# Nanobody mutations against a Chitinophaga HxlR-family regulator

The target is an HxlR-family transcriptional regulator from Chitinophaga.

Target sequence: MEKNTISEQQAVSMTDELQLLMENNIALTNAMQVIGGKWKLLLLNSIRLDCPARFGELRKKMQDITHATLTAQLRELEQDGIIERKVYAEVPPRVEYKLTPLGITLVPIITSLCDWGEAYKNRMV

Starting nanobody, numbered sequentially along its chain: QVQLVETGGGLVQPGGSLRLSCTASGFTISKVYMTWYRQAPGKQRELVAVIGPSGSEINYTDSVRGRFTISRDNTKNMVYLQMNSLKPEDTAVYYCNVPGGKSWGQGTQVTVSS

Predicted starting complex, target first:
Amino acid sequence: MEKNTISEQQAVSMTDELQLLMENNIALTNAMQVIGGKWKLLLLNSIRLDCPARFGELRKKMQDITHATLTAQLRELEQDGIIERKVYAEVPPRVEYKLTPLGITLVPIITSLCDWGEAYKNRMV
Amino acid sequence: QVQLVETGGGLVQPGGSLRLSCTASGFTISKVYMTWYRQAPGKQRELVAVIGPSGSEINYTDSVRGRFTISRDNTKNMVYLQMNSLKPEDTAVYYCNVPGGKSWGQGTQVTVSS
Repeated sequence: MEKNTISEQQAVSMTDELQLLMENNIALTNAMQVIGGKWKLLLLNSIRLDCPARFGELRKKMQDITHATLTAQLRELEQDGIIERKVYAEVPPRVEYKLTPLGITLVPIITSLCDWGEAYKNRMV
Repeated sequence: QVQLVETGGGLVQPGGSLRLSCTASGFTISKVYMTWYRQAPGKQRELVAVIGPSGSEINYTDSVRGRFTISRDNTKNMVYLQMNSLKPEDTAVYYCNVPGGKSWGQGTQVTVSS
């Protein structure tokens, strides 16, 4: 009769570690689906520093972004509930963007990324 | 030049109240989402509260909700944090945030102890 006690303990420990990893990967994936990519965090940073924001002003601040790309990025952020788009009935229509209550919860995340990026550039931890 | 000066900290007993002020200079806060952060010794800096440009759209971290109130006065270029029902775990240096700055200011010390 073969006793497999050590393998059973290792299997239980590896199962717990795999569960934690999968849960963390799922959470990180959810975050990246909303705020990942080249532009979205930069756009949110611009909106929080100069609000309400307008399309032309945002495009001017984003080096080399195309009109089509900016339109798509803003639409995705709106669809994900991160920004609010407000249209004023003028000629031509005035369109403004601001953070939603959910979008505001990203402020400390953006701040931490800025802090980390500056420290990385300086190599002075 | 952009500057934020935090004042109003001090020593207070549990259950007490303090009102913090943040005076901004070198820019106007009227279009900016303003924040309060705090940092306890040996811990990472954490968000306390955020307030939108118009004074609406306010959010708090869970541990202070119902006890702290963030407000702003755009005409005075100031942000406030009213802290009620203070607890020992609220002990920290409190900072008003300057987004994109190279370093945080000195902050104001809040100490809650008997």

Every structure and outcome here comes from computational prediction, with nothing measured in a lab.

## V50L

The binder's V50, in CDR2, packs against the target's I104. What does a slightly longer leucine do here?

Compared with the starting design, our baseline, it is predicted to destabilize the complex greatly, and no reliable pose emerges. The space beside that helical residue may be too tight for leucine.

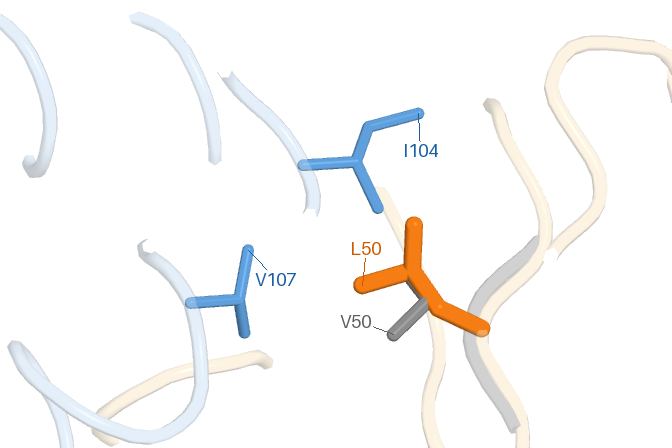
V50L overlaid on the baseline pose near target I104 and V107, with the old side chain gray, the new one orange and target residues blue. These views use one predicted model apiece and draw its polar contacts as dashes; the text counts only contacts that most of the models share.

## V32D/N59L

In the binder, V32 of CDR1 rests on target L49, while N59 of CDR2 only grazes target P101, I104 and T105. What if the first gains a charge and the second turns hydrophobic?

The pair ranks far worse, with no dependable placement. Aspartate is a poor partner for leucine, a plausible cause, though either mutation could be responsible.

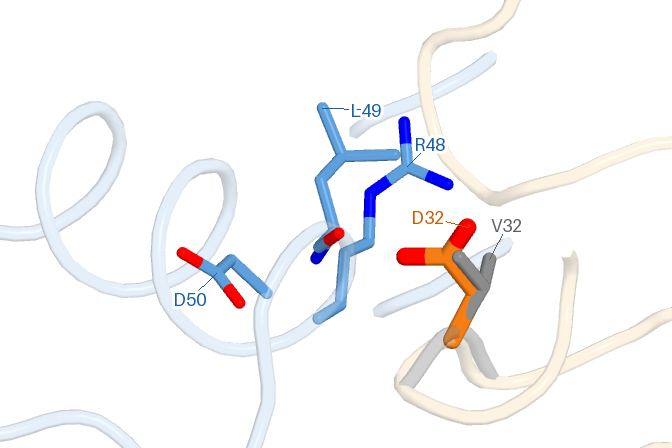
V32D overlaid on the baseline pose, with target R48, L49 and D50.

## Y33V

The binder's Y33, in CDR1, packs against target R48, C51, L99 and I104. It also makes a backbone-to-backbone hydrogen bond with R48 and a hydrogen bond to the backbone of L99. How does valine compare?

Predicted affinity decreases, and the pose becomes uncertain. Valine is hydrophobic, but probably too short to span these residues, and it has no hydroxyl to offer L99.

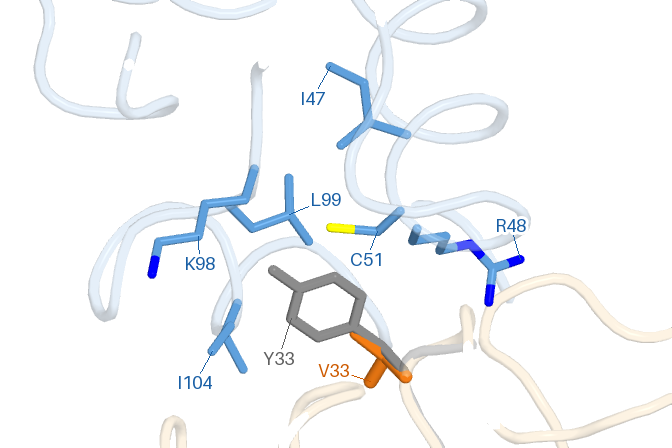
Y33V overlaid on the baseline pose, with target R48, C51, L99 and I104.

## Y33N/N97S

Binder Y33 spans target R48, C51, L99 and I104, whereas N97 in CDR3 just brushes target R48 and T111. What happens with smaller polar residues at both?

The change is expected to hurt badly, leaving no trustworthy pose. Losing the ring is the likelier cause, given Y33V, but N97S may contribute.

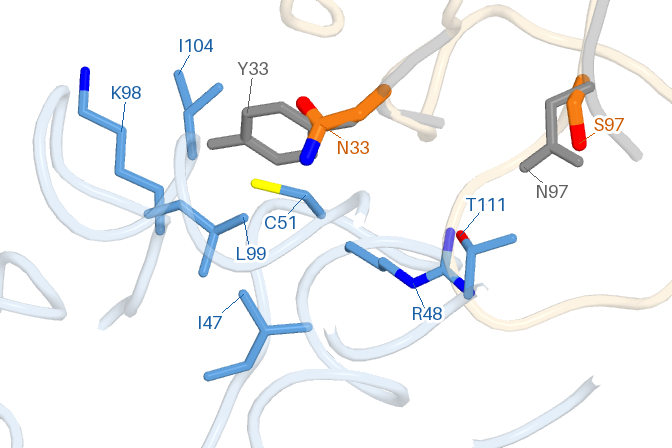
Y33N/N97S overlaid on the baseline pose, with target R48, L99, I104 and T111.

## T35I/E57Y

The binder's T35, in CDR1, scarcely reaches target V107. Its E57, in CDR2, forms a salt bridge with target K98 but also lies near the like-charged target E84. How do two bulkier, uncharged residues fare?

They rank far below the baseline, and the binder finds no convincing position. Giving up the salt bridge may cost more than relieving the repulsion gains, or isoleucine may crowd its surroundings.

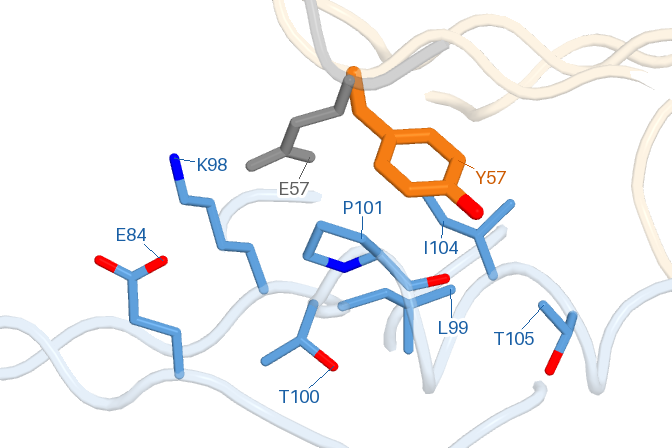
E57Y overlaid on the baseline pose, with target E84, K98 and P101.

## V32W

Binder V32 lies against target L49. What does a much larger hydrophobic side chain make of that contact?

Tryptophan is predicted to destabilize the complex severely, with no reliable pose. Hydrophobicity alone seems insufficient here, and the bulky rings may not fit.

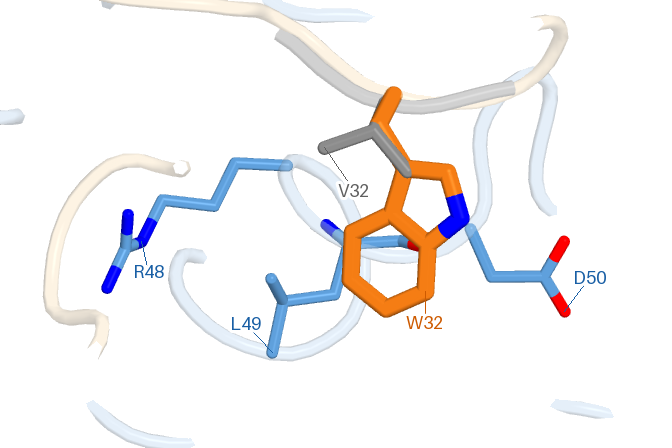
V32W overlaid on the baseline pose, with target R48, L49 and D50.

## Y33D

Among the neighbors of binder Y33 is the positively charged target R48. What follows if aspartate takes the tyrosine's place?

Predicted affinity drops sharply, and the placement is unresolved. Any attraction to R48 apparently cannot repay the lost packing on target C51, L99 and I104.

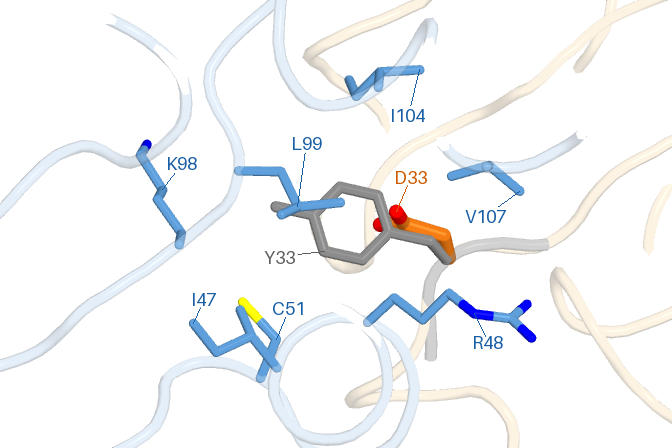
Y33D overlaid on the baseline pose, with target R48, C51, L99 and I104.

## K31R/V32D

In CDR1, binder K31 packs on the target's loop residues D50 and C51 and pairs backbones with C51, while V32 touches target L49. What comes of arginine and aspartate side by side?

This trial ranks far worse and yields no credible pose. Both variants containing V32D fare poorly, which casts suspicion on the aspartate, although it never appears alone.

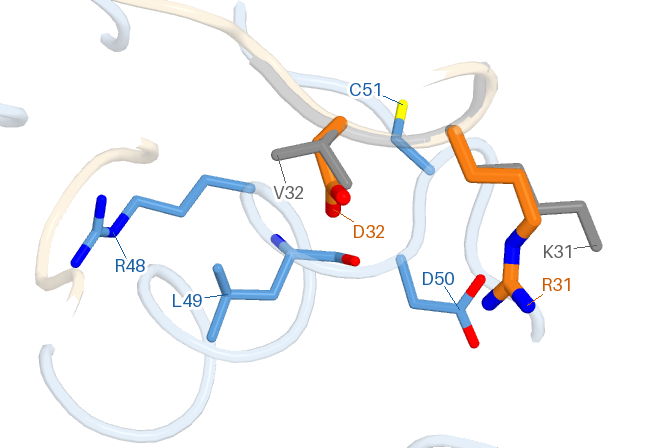
K31R/V32D overlaid on the baseline pose, with target R48, L49, D50 and C51.

## V98A/K102T

Neither V98 nor K102, both in the binder's CDR3, keeps a consistent contact with the target. Does shrinking them matter?

It is expected to help, and V98A/K102T becomes the baseline. The new residues still make no lasting contact, but binder K31 gains a salt bridge with target D50. The smaller side chains may let the binder settle differently. The contacts do not show how, or which mutation is responsible.

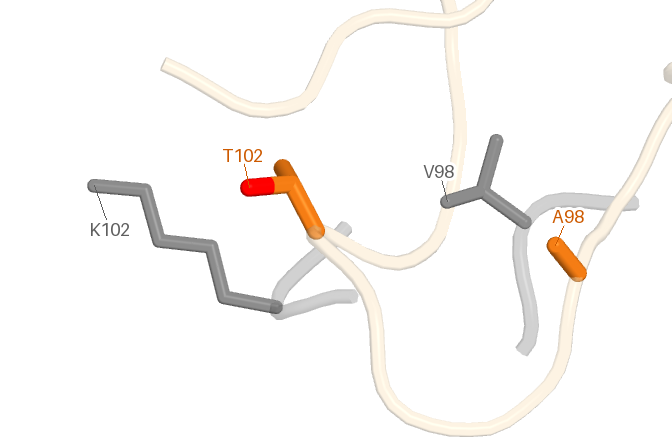
V98A/K102T, with no target residue close enough to be drawn.

## E57Y

In this baseline, binder E57 keeps its salt bridge to K98 on a target strand. What does tyrosine do with no accompanying mutation?

It is predicted to destabilize the complex greatly, and the pose is no longer well defined. The charge pair probably matters, though added bulk could also interfere. E57Y alone could therefore account for the T35I/E57Y result.

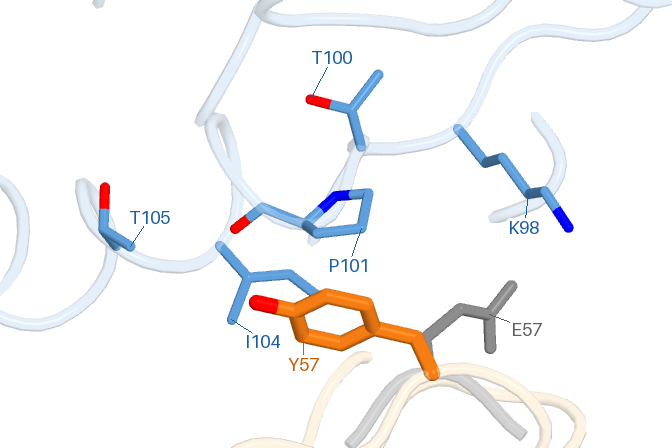
E57Y overlaid on the baseline pose, with target K98, P101 and I104.

## P99S

The binder's P99, in CDR3, packs against target R48 and L49. What happens when its rigid ring gives way to serine?

Predicted affinity increases greatly, and P99S joins the baseline. S99 still packs on L49 and now makes a backbone hydrogen bond to R48. Elsewhere, binder A98 and G101 gain backbone hydrogen bonds to target R48 and D115 respectively, and binder K31 gains packing on target C51.

Proline restricts the backbone and lacks an amide hydrogen. A small, more flexible residue probably lets CDR3 adopt a shape that suits these bonds.

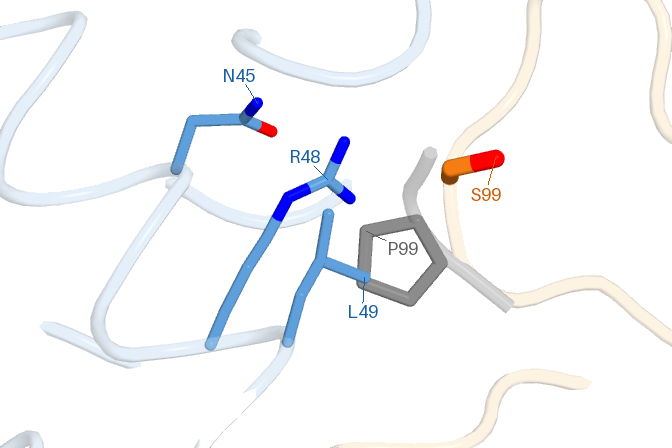
P99S, with target N45, R48 and L49.

## S99N

Binder S99 touches target L49 and hydrogen-bonds to target R48. How does asparagine, also polar but larger, compare?

It ranks worse. N99 keeps the packing on L49 but loses the bond to R48. Simply removing proline does not seem to be the whole story, since the extra size may shift the loop.

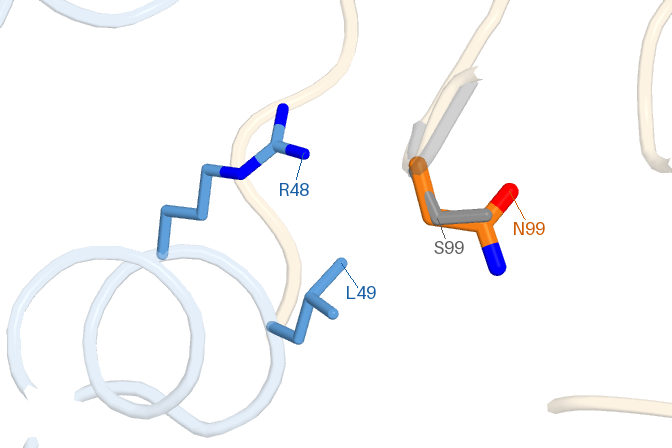
S99N, with target R48 and L49.

## S99W

The baseline still has binder S99 against target R48 and L49. What about tryptophan, which could in principle pack on both?

It is expected to hurt a great deal, and no reliable pose remains. Serine, asparagine and tryptophan rank in order from smallest to largest, suggesting that room is limited.

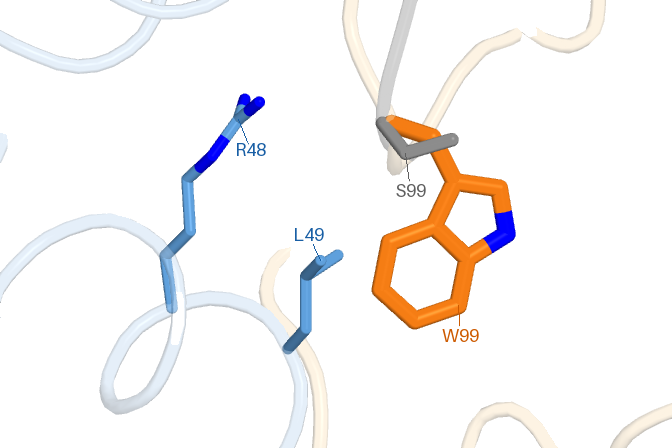
S99W overlaid on the baseline pose, with target R48 and L49.

## Y33D/A98G

Binder Y33 covers target R48, C51, L99 and I104, and binder A98 makes a backbone hydrogen bond to R48. What do aspartate and glycine do together?

Predicted affinity falls steeply, with no dependable placement. Y33D alone had a similar effect on the starting design, so this says little about glycine.

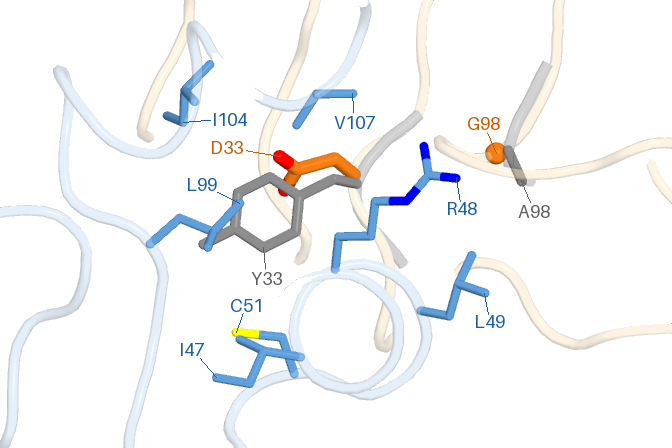
Y33D/A98G overlaid on the baseline pose, with target R48, L49, L99 and I104.

## K31M

Binder K31 packs on target D50 and C51, forms a salt bridge with D50 and pairs backbones with C51. How does methionine, similar in shape but uncharged, fare?

It ranks far worse, leaving the pose uncertain. Methionine could plausibly supply the packing and the backbone bond, so the missing positive charge is the likely cause.

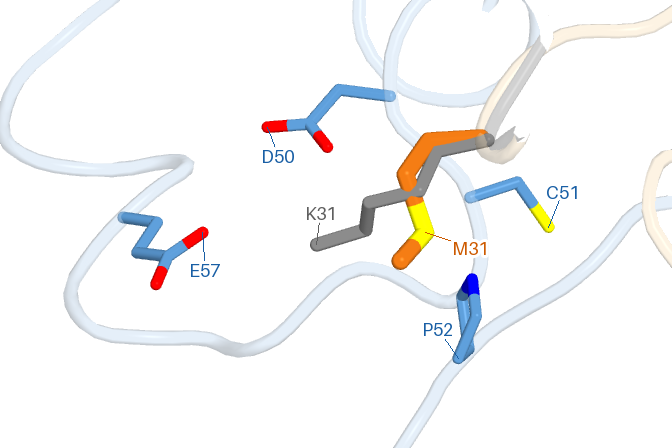
K31M overlaid on the baseline pose, with target D50, C51 and P52.

## V32Y/T102R

Binder V32 sits on target L49, and binder T102 now packs against target E118. What results from an aromatic ring at the first site and a positive charge at the second?

The pair is predicted to destabilize the complex strongly, and no convincing pose appears. Arginine might complement E118, but tyrosine may be too large, as tryptophan seemed to be. The two effects cannot be separated.

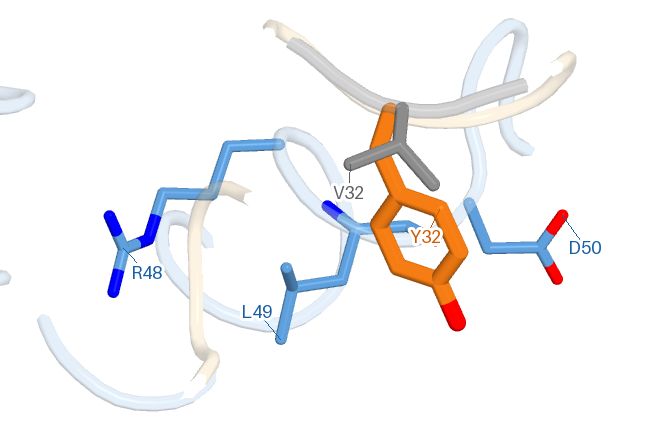
V32Y overlaid on the baseline pose, with target R48, L49 and D50.

## V50I/G101D

Binder V50 packs on target I104, and G101 in CDR3 makes a backbone hydrogen bond to target D115. What happens when both grow?

The design ranks far below the baseline. I50 reaches target V107 as well as I104, but D101 only skims target C114 and D115. Binder S99 loses its bond to target R48, and the binder's framework W104 loses both its hydrogen bond and its packing with D115. An aspartate beside D115 may repel it and displace CDR3, outweighing any gain from isoleucine.

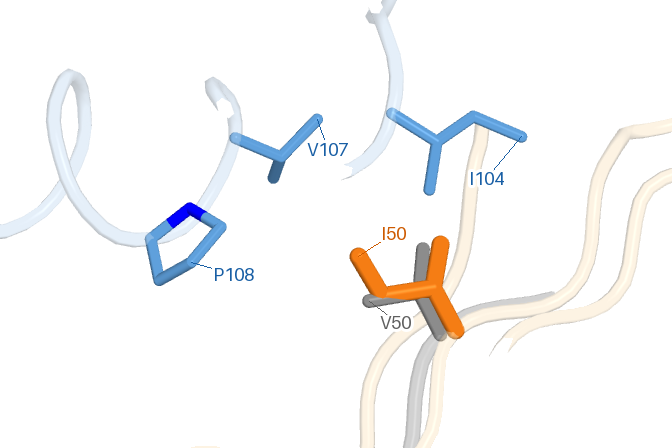
V50I, with target I104, V107 and P108.

## G101N

Binder G101 bonds to target D115 through its backbone. How does asparagine, shaped like aspartate but neutral, do on its own?

It is expected to hurt severely. N101 hardly contacts D115, the backbone bond is gone, and binder W104 no longer packs on D115. Charge repulsion cannot explain this, so the position probably needs glycine's small size or backbone freedom.

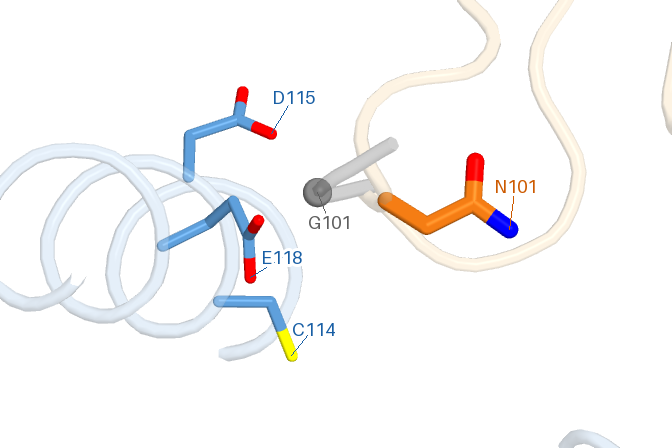
G101N, with target C114, D115 and E118.

## Y33F/T102K

Binder Y33 packs on target R48, C51, L99 and I104 and hydrogen-bonds to the backbones of R48 and L99, while binder T102 touches target E118. What if the tyrosine loses its hydroxyl and position 102 returns to lysine?

Predicted affinity decreases greatly. F33 retains the packing and the bond with R48 but loses the bond to L99. K102 packs on E118 without forming a salt bridge. The missing hydroxyl is a plausible cause, but the lysine may share responsibility.

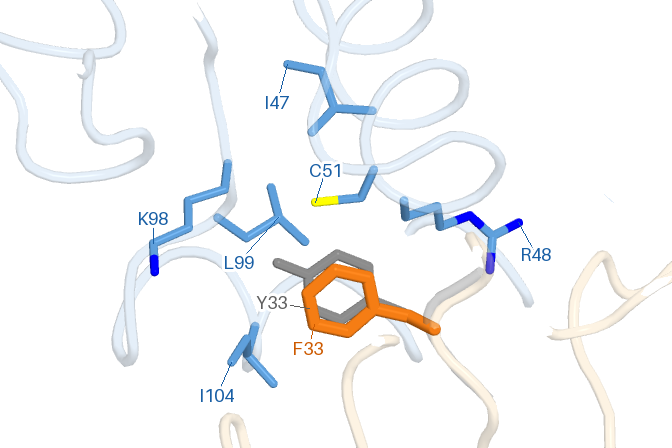
Y33F, with target R48, C51, L99 and I104.

## The resulting design

The best design carries V98A/P99S/K102T. It ranks far better than the start, and its interface is predicted with moderate confidence.

Final sequence: QVQLVETGGGLVQPGGSLRLSCTASGFTISKVYMTWYRQAPGKQRELVAVIGPSGSEINYTDSVRGRFTISRDNTKNMVYLQMNSLKPEDTAVYYCNASGGTSWGQGTQVTVSS

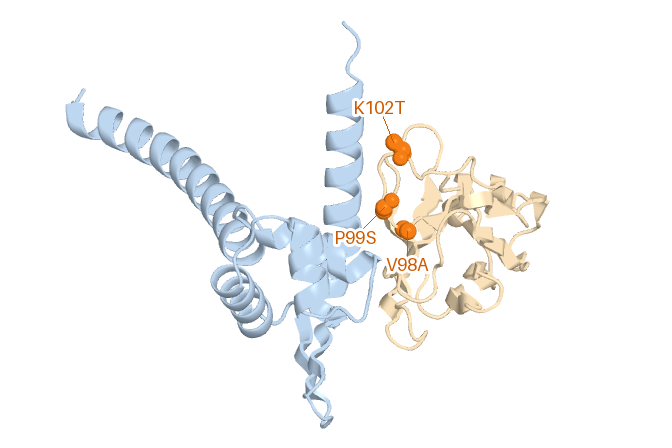
The whole final complex, with the target pale blue, the binder pale orange and the side chains that differ from the start as orange spheres.

## What this target wants from a binder

The predictions favor tyrosine at binder position 33, with its ring against target R48, C51, L99 and I104 and its hydroxyl available to the L99 backbone. They favor compact valines at binder positions 32 and 50, facing target L49 and I104. Two charge pairs complete this region: binder K31 with target D50, and binder E57 with target K98.

In CDR3, the predictions favor small residues. Binder A98, S99 and G101 allow backbone hydrogen bonds to target R48 and D115, and T102 rests on target E118. The evidence is clearest for S99 and G101, since A98 and T102 arrive together.

The binder's framework also takes part, with Y37 on target P108 and T111, L47 on P108, W104 on T111 and D115, and R45 in a salt bridge with D115. These residues, like binder P53 on target C51, are never varied, so their preferences are unknown.

The changes to avoid, by these predictions, are replacing the binder's Y33, neutralizing its K31 or E57, adding bulk at position 32, putting leucine at 50, placing proline or a larger side chain than serine at 99, and giving up the glycine at 101.